# Shaping a minibinder against a DoxX family protein

Let's begin with the surface the binder covers. It belongs to a DoxX family protein from Myxococcia, and it is mostly helical and oily: leucines, valines, alanines and a tryptophan, with charged side chains scattered among them.

Here is the target: MAESSKGARIGFWVLTALVGLSQLASGTAEVAGVAEAIEGFTHLGYPAYLGYIIGPAKIAGALTLLVPRMPRLKEWAYAGFVFDFAGAFLSHLYHGDGAKELAAPLVALAMLMGSYALRPADRRLG

And here is the starting binder, 84 residues long: DEEEEIVESLLPFLLNVDKSATFVVDLIKEVAEENDDDDEDAKIAIEVIETMSAITSELAKVVGGNDEDAIEVAEVLKKFVYTT

Predicted structure:
């Protein structure tokens, strides 16, 4: 497999940090019970405790993507965030939310997919 | 008032983002150092994340000064983070 250019590595880290830090910030806010973060779930009709379930998963997944090594766990984290962002999109869609609420999870998903596509060879399983 | 209430919710959010970035940088450094790892990716990651931390910190200062453009940017960012 061809080695990534420096530009591709920077692009990878910009996208990965945008997703990872945003989800770490979101997850920590959810675990801490920050009203606006929890309202993200209750607004959609989900119980507040879903935030306390999803929050730790967001934290674990974000740290997995951001720290070195653990290529198998990274595959799980990418898959988990795919479902998380797709679920967020569908939740907002079925709830009838506006364009901004629909666009945010799609942008996050696009950044995640860009991160996955630009992974340096040393972060891939094979 | 309305603007003051918005700023009061934005500053803790921006602080949390900055703290998250700082924590990750420290963790990457510890993992790379303990494994005697000179990973070029770790260096790039630290540089990118520290830059994001610096931008977030500056945004928080300007938001705290009631700059209308900075408040608008921070609100968009907060909404993005809490909507995903």
């Amino acid at each position: 497999m061809a080695e990534s250019s420096k530009g591709a590595r920077i692009g990878f880290w910009v996208l990965t940090a945008l997703v990872g830090l945003s989800q770490l910030a979101s997850g920590t806010a959810e675990v801490a019970g920050v009203a606006e973060a929890i309202e993200g779930f209750t607004h959609l009709g989900y119980p507040a405790y879903l935030g306390y379930i999803i929050g730790p998963a967001k934290i674990a997944g974000a740290l997995t993507l951001l720290v070195p090594r653990m290529p198998r766990l990274k595959e799980w984290a990418y898959a988990g965030f795919v479902f998380d962002f797709a679920g967020a999109f569908l939740s907002h869609l079925y709830h009838g939310d506006g364009a901004k609420e629909l666009a945010a999870p799609l942008v996050a998903l696009a950044m995640l997919m860009g991160s996955y596509a630009l992974r340096p060879a040393d972060r891939r399983l094979g | 008032d309305e603007e003051e209430e918005i700023v009061e919710s934005l500053l803790p959010f921006l602080l949390n983002v900055d703290k998250s970035a700082t924590f990750v940088v420290d963790l990457i450094k510890e993992v790379a150092e303990e494994n005697d790892d000179d990973d070029e990716d770790a260096k790039i990651a630290i540089e990118v994340i520290e830059t994001m931390s610096a931008i977030t910190s500056e945004l928080a200062k300007v938001v705290g000064g009631n700059d209308e453009d900075a408040i608008e940017v921070a609100e968009v960012l907060k909404k993005f983070v809490y909507t995903t």

Every structure and outcome we discuss comes from prediction, and none has been measured.

The binder's first helix lies along target Leu21, Leu24 and the stretch from Leu63 to Arg69. Its second covers target Trp13 and its neighbors. Its third reaches target Glu36 and the region from His92 to Met111. Each candidate makes several substitutions in the binder at once, and we compare it with the parent, the best design so far.

## Valine 17 to tyrosine, aspartate 37 to asparagine, phenylalanine 80 to methionine

The predicted effect is negative. Binder Tyr17 finds target Leu21, but neutral Asn37 gives up the salt bridge to target Arg69. Binder Met80 keeps target Ala104 and Val107 while losing Ala108 and Met111, so a flexible chain may cover this patch less well than a ring.

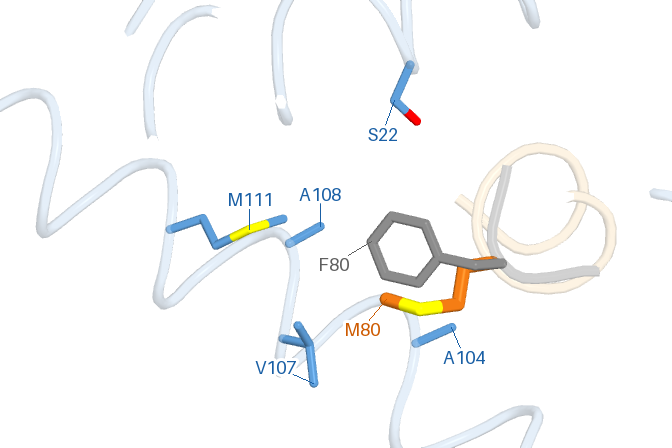
Phenylalanine 80 to methionine, with the old side chain gray, the new one orange, and target residues including Ala104, Val107, Ala108 and Met111 blue. Each close-up shows one of several predicted models, with close polar atoms joined by dashes; the text goes by what most predictions agree on, which may be fewer bonds.

## Valine 17 to phenylalanine, isoleucine 28 to alanine, lysine 79 to arginine

This candidate is predicted to destabilize the complex. Again a ring at binder position 17 reaches target Leu21. But Ala28 is too short to hold isoleucine's contact with target Val67, and Arg79 puts positive charge near target Lys100. Either could outweigh the gain.

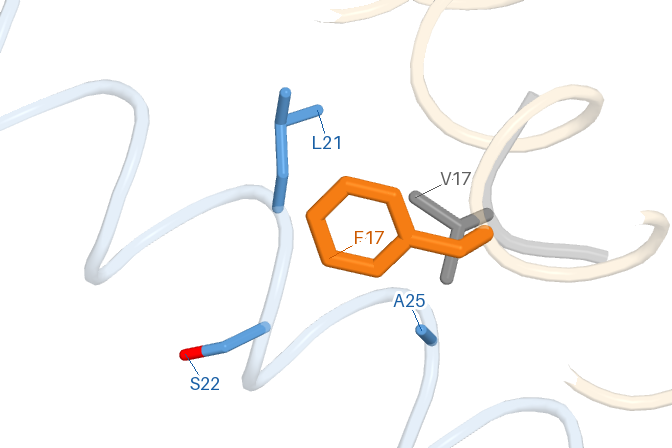
Valine 17 to phenylalanine, beside target Leu21, Ser22 and Ala25.

## Valine 31 to isoleucine, valine 48 to isoleucine, lysine 78 to methionine

Here the predicted effect is neutral, so we keep the parent. The longer isoleucines add contacts, Ile31 with target Val67 and Ile48 with target Ile10. Meanwhile, binder Met78 cannot pair with target Glu36, and the bridge from binder Asp37 to target Arg69 disappears. Perhaps extra packing offsets the lost charge pairs.

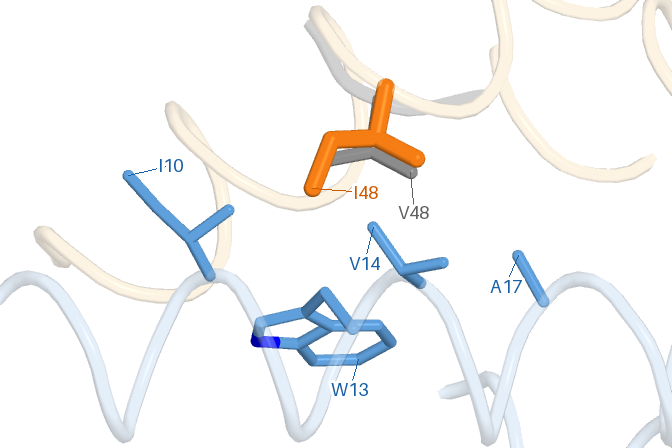
Valine 48 to isoleucine, with target Ile10, Trp13, Val14 and Ala17.

## Alanine 21 to valine, aspartate 39 to glutamate, lysine 78 to glutamine

Together these are predicted to destabilize the complex severely. Binder Val21 touches target Leu21 just as alanine does, Glu39 no longer sits near the like charge of target Asp122, and Gln78 loses target Glu36. We have just seen that bridge go with no net cost, so the contacts leave the size of this drop unexplained.

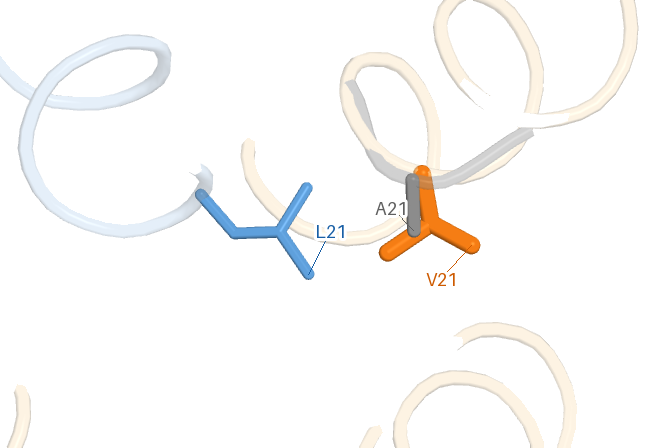
Alanine 21 to valine, opposite target Leu21.

## Isoleucine 44 to proline, lysine 78 to glutamate

The predicted effect is strongly negative. In the parent, binder Ile44 rests against target Arg9, Ile10 and Trp13. Proline merely grazes the tryptophan and, lacking a backbone amide hydrogen, may disturb the second helix. Binder Glu78 also offers an acid to target Glu36 in place of a complementary charge.

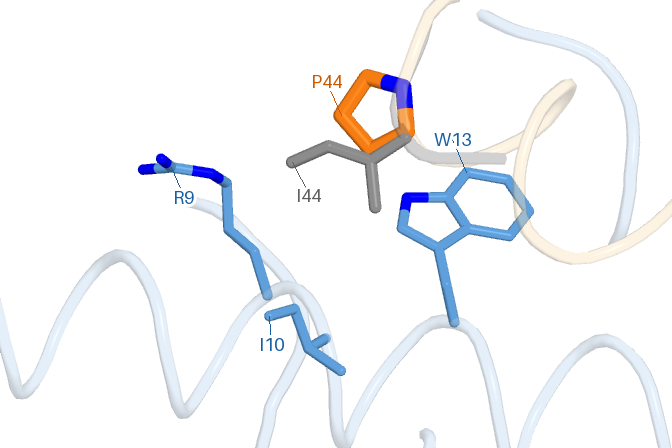
Isoleucine 44 to proline, with target Arg9, Ile10 and Trp13.

## Aspartate 41 to methionine, phenylalanine 80 to methionine, valine 81 to tyrosine

We get a large negative predicted effect, and the binder cannot be placed reliably. So we can only ask what is given up. The parent's Asp41 pairs with target Arg9, its Phe80 covers the patch around target Val107, and its Val81 fits against target Ser22 and Ser26, where tyrosine might be too bulky.

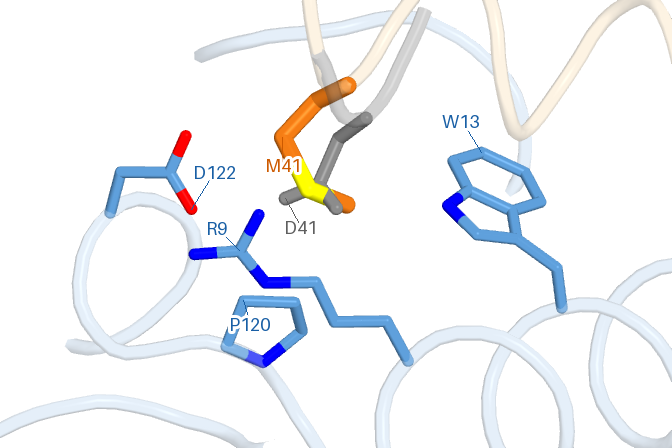
Aspartate 41 to methionine, with target Arg9, Trp13, Pro120 and Asp122.

## Alanine 21 to leucine, aspartate 41 to glutamate, lysine 78 to arginine

Although both charges are preserved, this set is predicted to destabilize the complex greatly. Binder Glu41 keeps the bridge to target Arg9 and hydrogen bonds to target Trp13, while Arg78 hardly meets target Glu36. The binder's new Leu21 gains no partner beyond the target's Leu21. Both enlargements of binder Ala21 accompany big drops, which hints at crowding without establishing it.

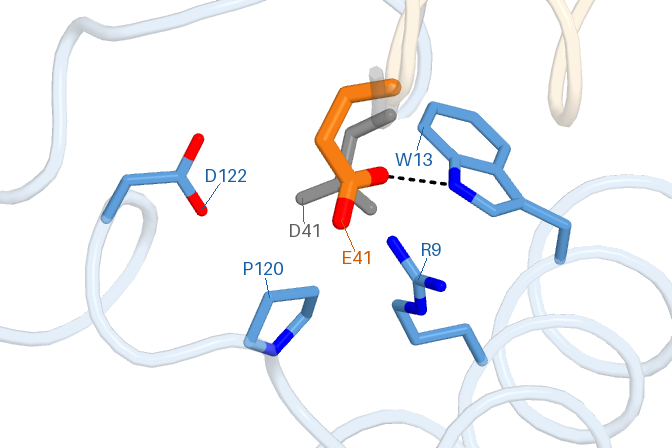
Aspartate 41 to glutamate, among target Arg9, Trp13, Pro120 and Asp122.

## Isoleucine 49 to lysine, methionine 52 to tyrosine

The predicted effect is sharply negative, with no dependable pose. The parent's Met52 lies across target Val14, Ala17, Leu18 and Leu21, a surface a rigid tyrosine may follow poorly. Binder Ile49 only brushes the target, but lysine would bring a charge into those oily surroundings.

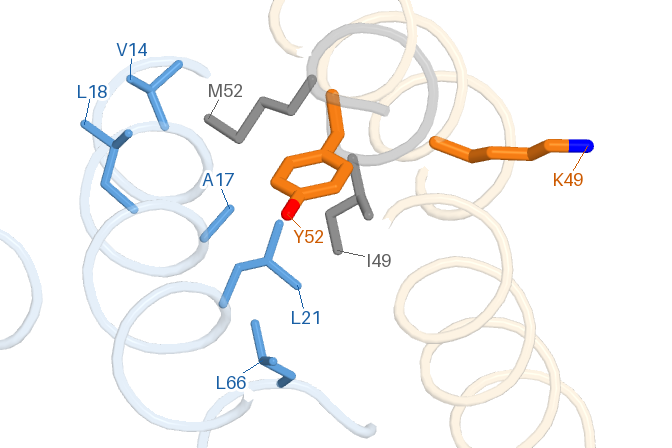
Methionine 52 to tyrosine and isoleucine 49 to lysine, laid onto the parent's pose near target Val14, Ala17, Leu18, Leu21 and Leu66.

## Serine 9 to lysine, threonine 83 to glutamate

This pair is predicted to leave stability about the same, and the parent stays. Binder Lys9 now leans on target Glu36. Binder Glu83 loses packing against target His92 and Ala104 but keeps the backbone hydrogen bond to His92. A bond made through the backbone can survive a new side chain, which may explain the tolerance.

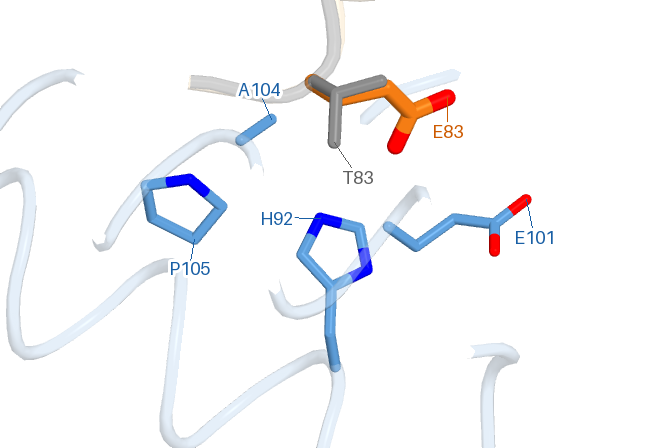
Threonine 83 to glutamate, with target His92, Glu101, Ala104 and Pro105.

## Isoleucine 49 to valine, lysine 78 to valine, phenylalanine 80 to leucine

Heavy destabilization is predicted. Binder Val49 picks up target Leu21, but Val78 loses target Glu36, and Leu80 keeps only target Ala104, letting go of Val107, Ala108 and Met111. The third helix thus gives up both a charge pair and much of its packing, a plausible cause.

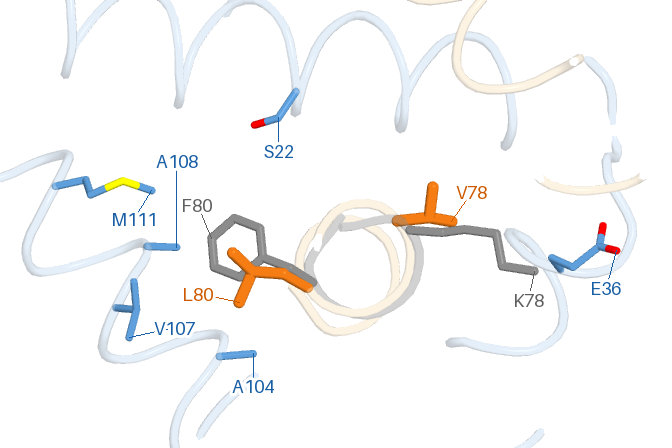
Phenylalanine 80 to leucine and lysine 78 to valine, with target Glu36, Ala104, Val107, Ala108 and Met111.

## Asparagine 35 to serine, isoleucine 49 to lysine

The predicted effect is very negative, and the binder's position becomes uncertain. Serine shortens a binder side chain that rests on target Arg69. Notice that binder Lys49 has now appeared twice with this result. Charge near target Ala17, Leu21 and Leu66 is a reasonable suspect, though it never comes alone.

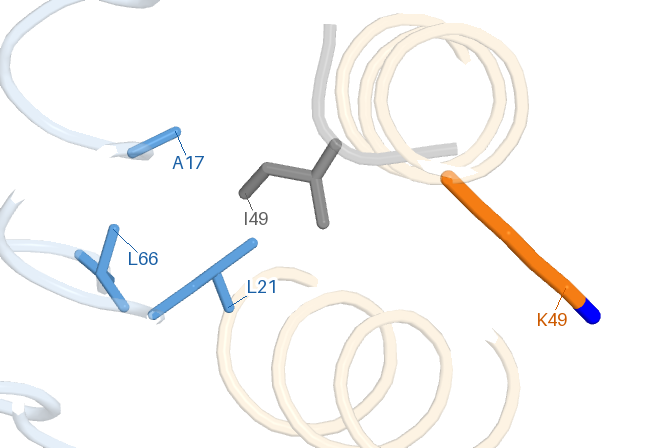
Isoleucine 49 to lysine, laid onto the parent's pose beside target Ala17, Leu21 and Leu66.

## Aspartate 41 to asparagine, isoleucine 44 to valine, alanine 45 to valine

These are predicted to destabilize the complex markedly, leaving no trustworthy pose. In the parent, all three binder positions touch target Trp13. The substitutions remove the charge that pairs with target Arg9, shorten one side chain and enlarge its neighbor, so they probably spoil a close fit around the ring.

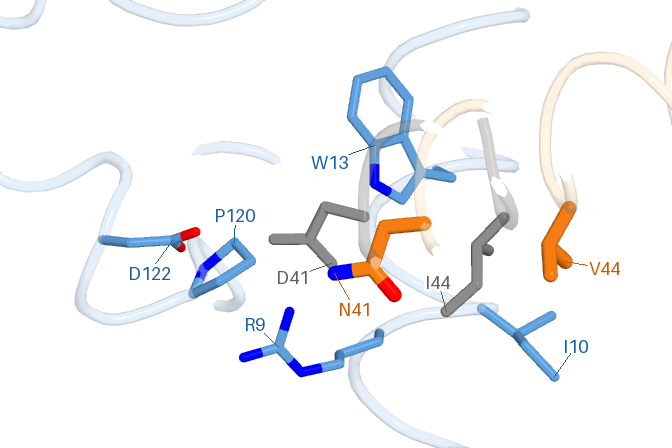
Aspartate 41 to asparagine and isoleucine 44 to valine, laid onto the parent's pose at target Arg9, Ile10 and Trp13.

## Valine 24 to glutamate, aspartate 41 to proline, phenylalanine 80 to leucine

Again the predicted effect is strongly negative and the placement unreliable. Each binder helix has something to lose: Glu24 puts a charge where valine meets target Leu66, Pro41 cannot pair with target Arg9, and Leu80 replaces the ring. We cannot separate their contributions.

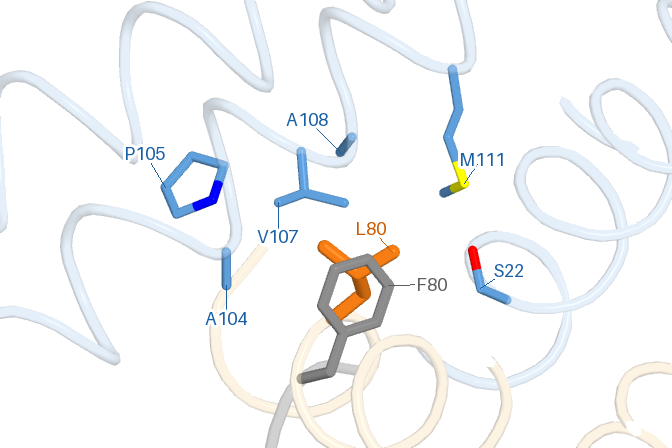
Phenylalanine 80 to leucine, with target Ala104, Val107, Ala108 and Met111.

## Valine 17 to asparagine, serine 20 to valine

A large destabilization is predicted, with no settled pose. The parent's Val17 only skims target Ala25, and its Ser20 touches target Leu24. The pair swaps polar and oily character on neighboring helical turns, but those modest contacts do not explain so big an effect.

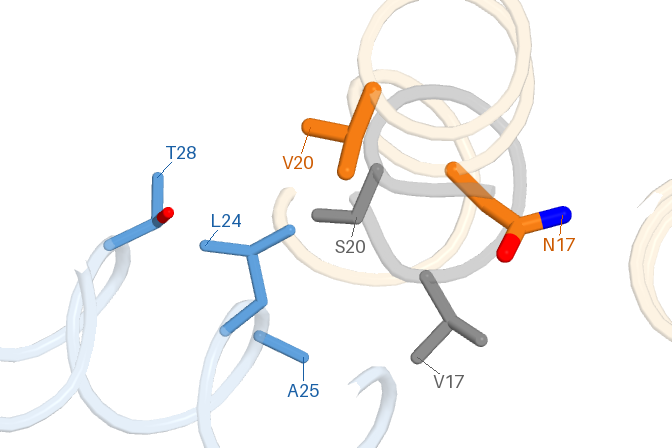
Serine 20 to valine and valine 17 to asparagine, with target Leu24, Ala25 and Thr28.

## Leucine 27 to phenylalanine, aspartate 41 to valine

The predicted effect is steeply negative, and the pose is again in doubt. Binder Phe27 asks for more room where leucine meets target Val67. Binder Val41 removes the acid beside target Arg9, and so far every candidate lacking that acid has lost a reliable pose.

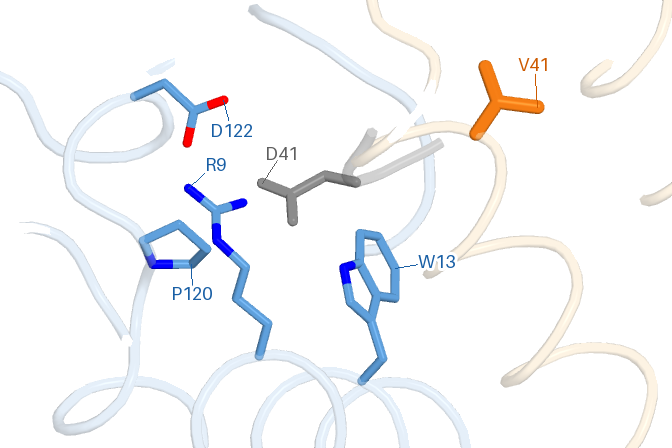
Aspartate 41 to valine, laid onto the parent's pose among target Arg9, Trp13, Pro120 and Asp122.

## Alanine 45 to serine, isoleucine 49 to alanine

This combination is predicted to destabilize the complex substantially. Binder Ser45 keeps target Trp13 and adds a hydrogen bond to target Arg123, while Ala49 makes no lasting contact. Elsewhere, binder Ile44 leaves target Arg9 and Ile10, and binder Val31 leaves target Pro68. The helices seem to shift, losing packing that new contacts do not repay.

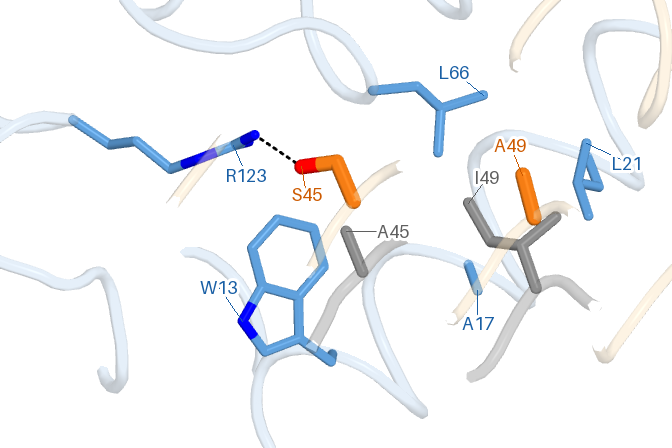
Alanine 45 to serine and isoleucine 49 to alanine, with target Trp13, Ala17, Leu21, Leu66 and Arg123.

## Serine 20 to asparagine, alanine 45 to glycine, lysine 79 to phenylalanine

The predicted effect is positive, and this becomes our parent, with all three substitutions carried forward. Binder Asn20 keeps target Leu24 and adds a hydrogen bond to target Thr28. Binder Phe79 lies against target Lys100 and Glu101, where lysine hardly made contact.

Binder Gly45 scarcely touches target Trp13, yet binder Ile28 and Ile49 now reach that ring, and Asp41 gains a backbone hydrogen bond with it. Removing a methyl group may let the helices close in, though no substitution can take the credit alone. The gain comes despite losing the bridge from binder Asp37 to target Arg69.

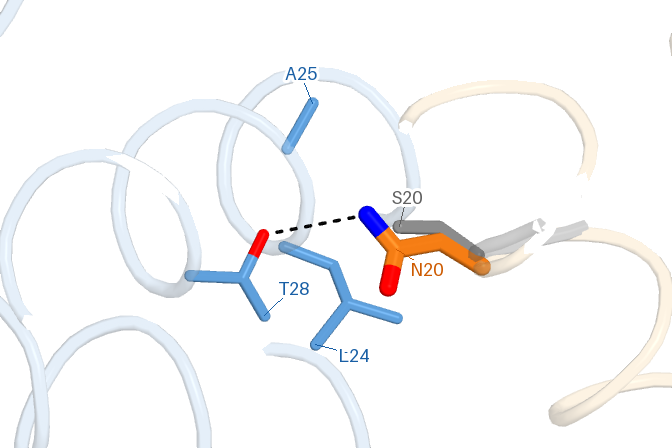
Serine 20 to asparagine, with target Leu24, Ala25 and Thr28.

## Isoleucine 44 to methionine, phenylalanine 79 to leucine, phenylalanine 80 to leucine

Against the new parent, the predicted effect is negative, so these are set aside. Binder Met44 keeps isoleucine's partners. However, Leu79 loses target Glu101, and Leu80 again holds only target Ala104. The missing rings are the likelier explanation, though binder Ile49 also slips off target Trp13.

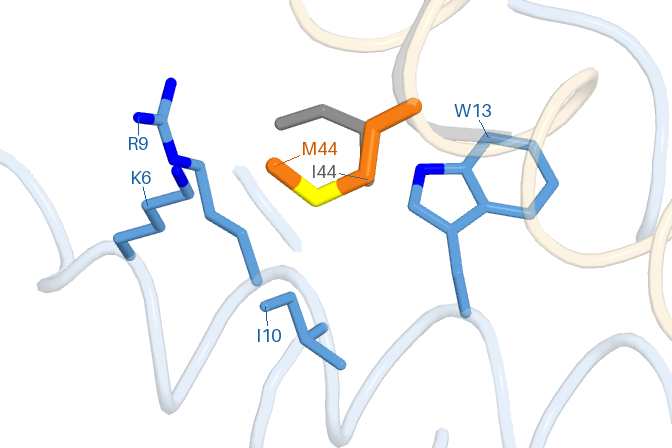
Isoleucine 44 to methionine, with target Lys6, Arg9, Ile10 and Trp13.

## Valine 24 to serine, threonine 84 to serine

This pair is predicted to stabilize the complex, and we keep both. Curiously, each serine touches less. Binder Ser24 only grazes target Leu66 and nearby leucines, while Ser84 retains target Ala104 but loses Phe85, Ala108 and the hydrogen bond to Gln23. Binder Leu27 gains target Leu63 and Val31 gains target Val67, so the first helix may seat better. Other contacts are lost too, including binder Ile49 with target Trp13, and the explanation stays incomplete.

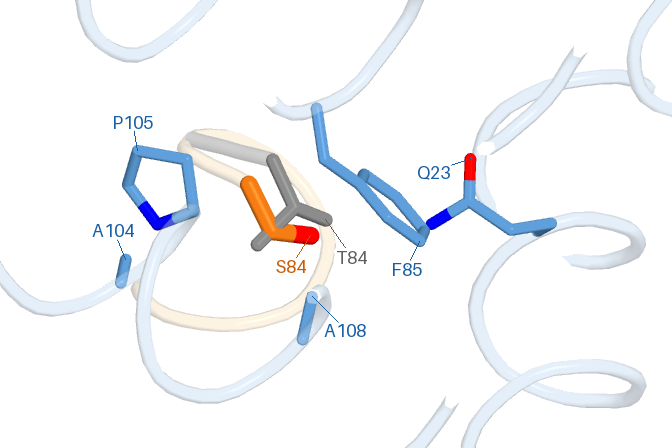
Threonine 84 to serine, with target Gln23, Phe85, Ala104 and Ala108.

## What this target wants from a binder

That last candidate is the best overall, predicted to be far better than the start and modelled with a confident interface. It carries Asn20, Ser24, Gly45, Phe79 and Ser84.

Here is its sequence: DEEEEIVESLLPFLLNVDKNATFSVDLIKEVAEENDDDDEDAKIGIEVIETMSAITSELAKVVGGNDEDAIEVAEVLKFFVYTS

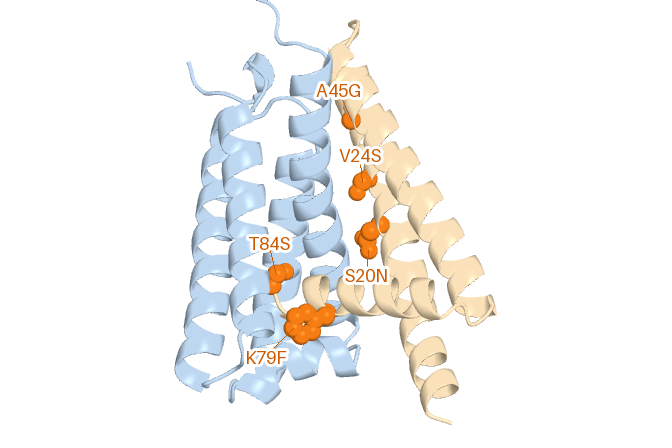
The final complex, with the target pale blue, the binder pale orange and the side chains that differ from the start as orange spheres.

Since substitutions always come in groups, take these preferences as inferences. Around target Trp13, the predictions favor binder Asp41, which finally pairs with target Arg9 and Arg123, together with oily side chains at binder positions 44, 48 and 52 and very little bulk at 45.

On the binder's first helix, they favor asparagines at 16 and 20 for hydrogen bonds to target Thr28, small residues at 21 and 24, and aliphatic ones at 27, 28 and 31 against the target stretch from Leu63 to Pro68. On the third, they favor phenylalanine at 80, over the patch from target Ala104 to Met111, and another at 79. Binder Lys78 suits target Glu36, although one candidate does without it, and position 83 appears more forgiving.

What should we avoid? The predictions weigh against removing the acid at binder position 41, putting proline in the second helix, placing charge at 24 or 49, and trading the ring at 80 for leucine or methionine. They favor a close fit across all three helices, even where that means a smaller side chain.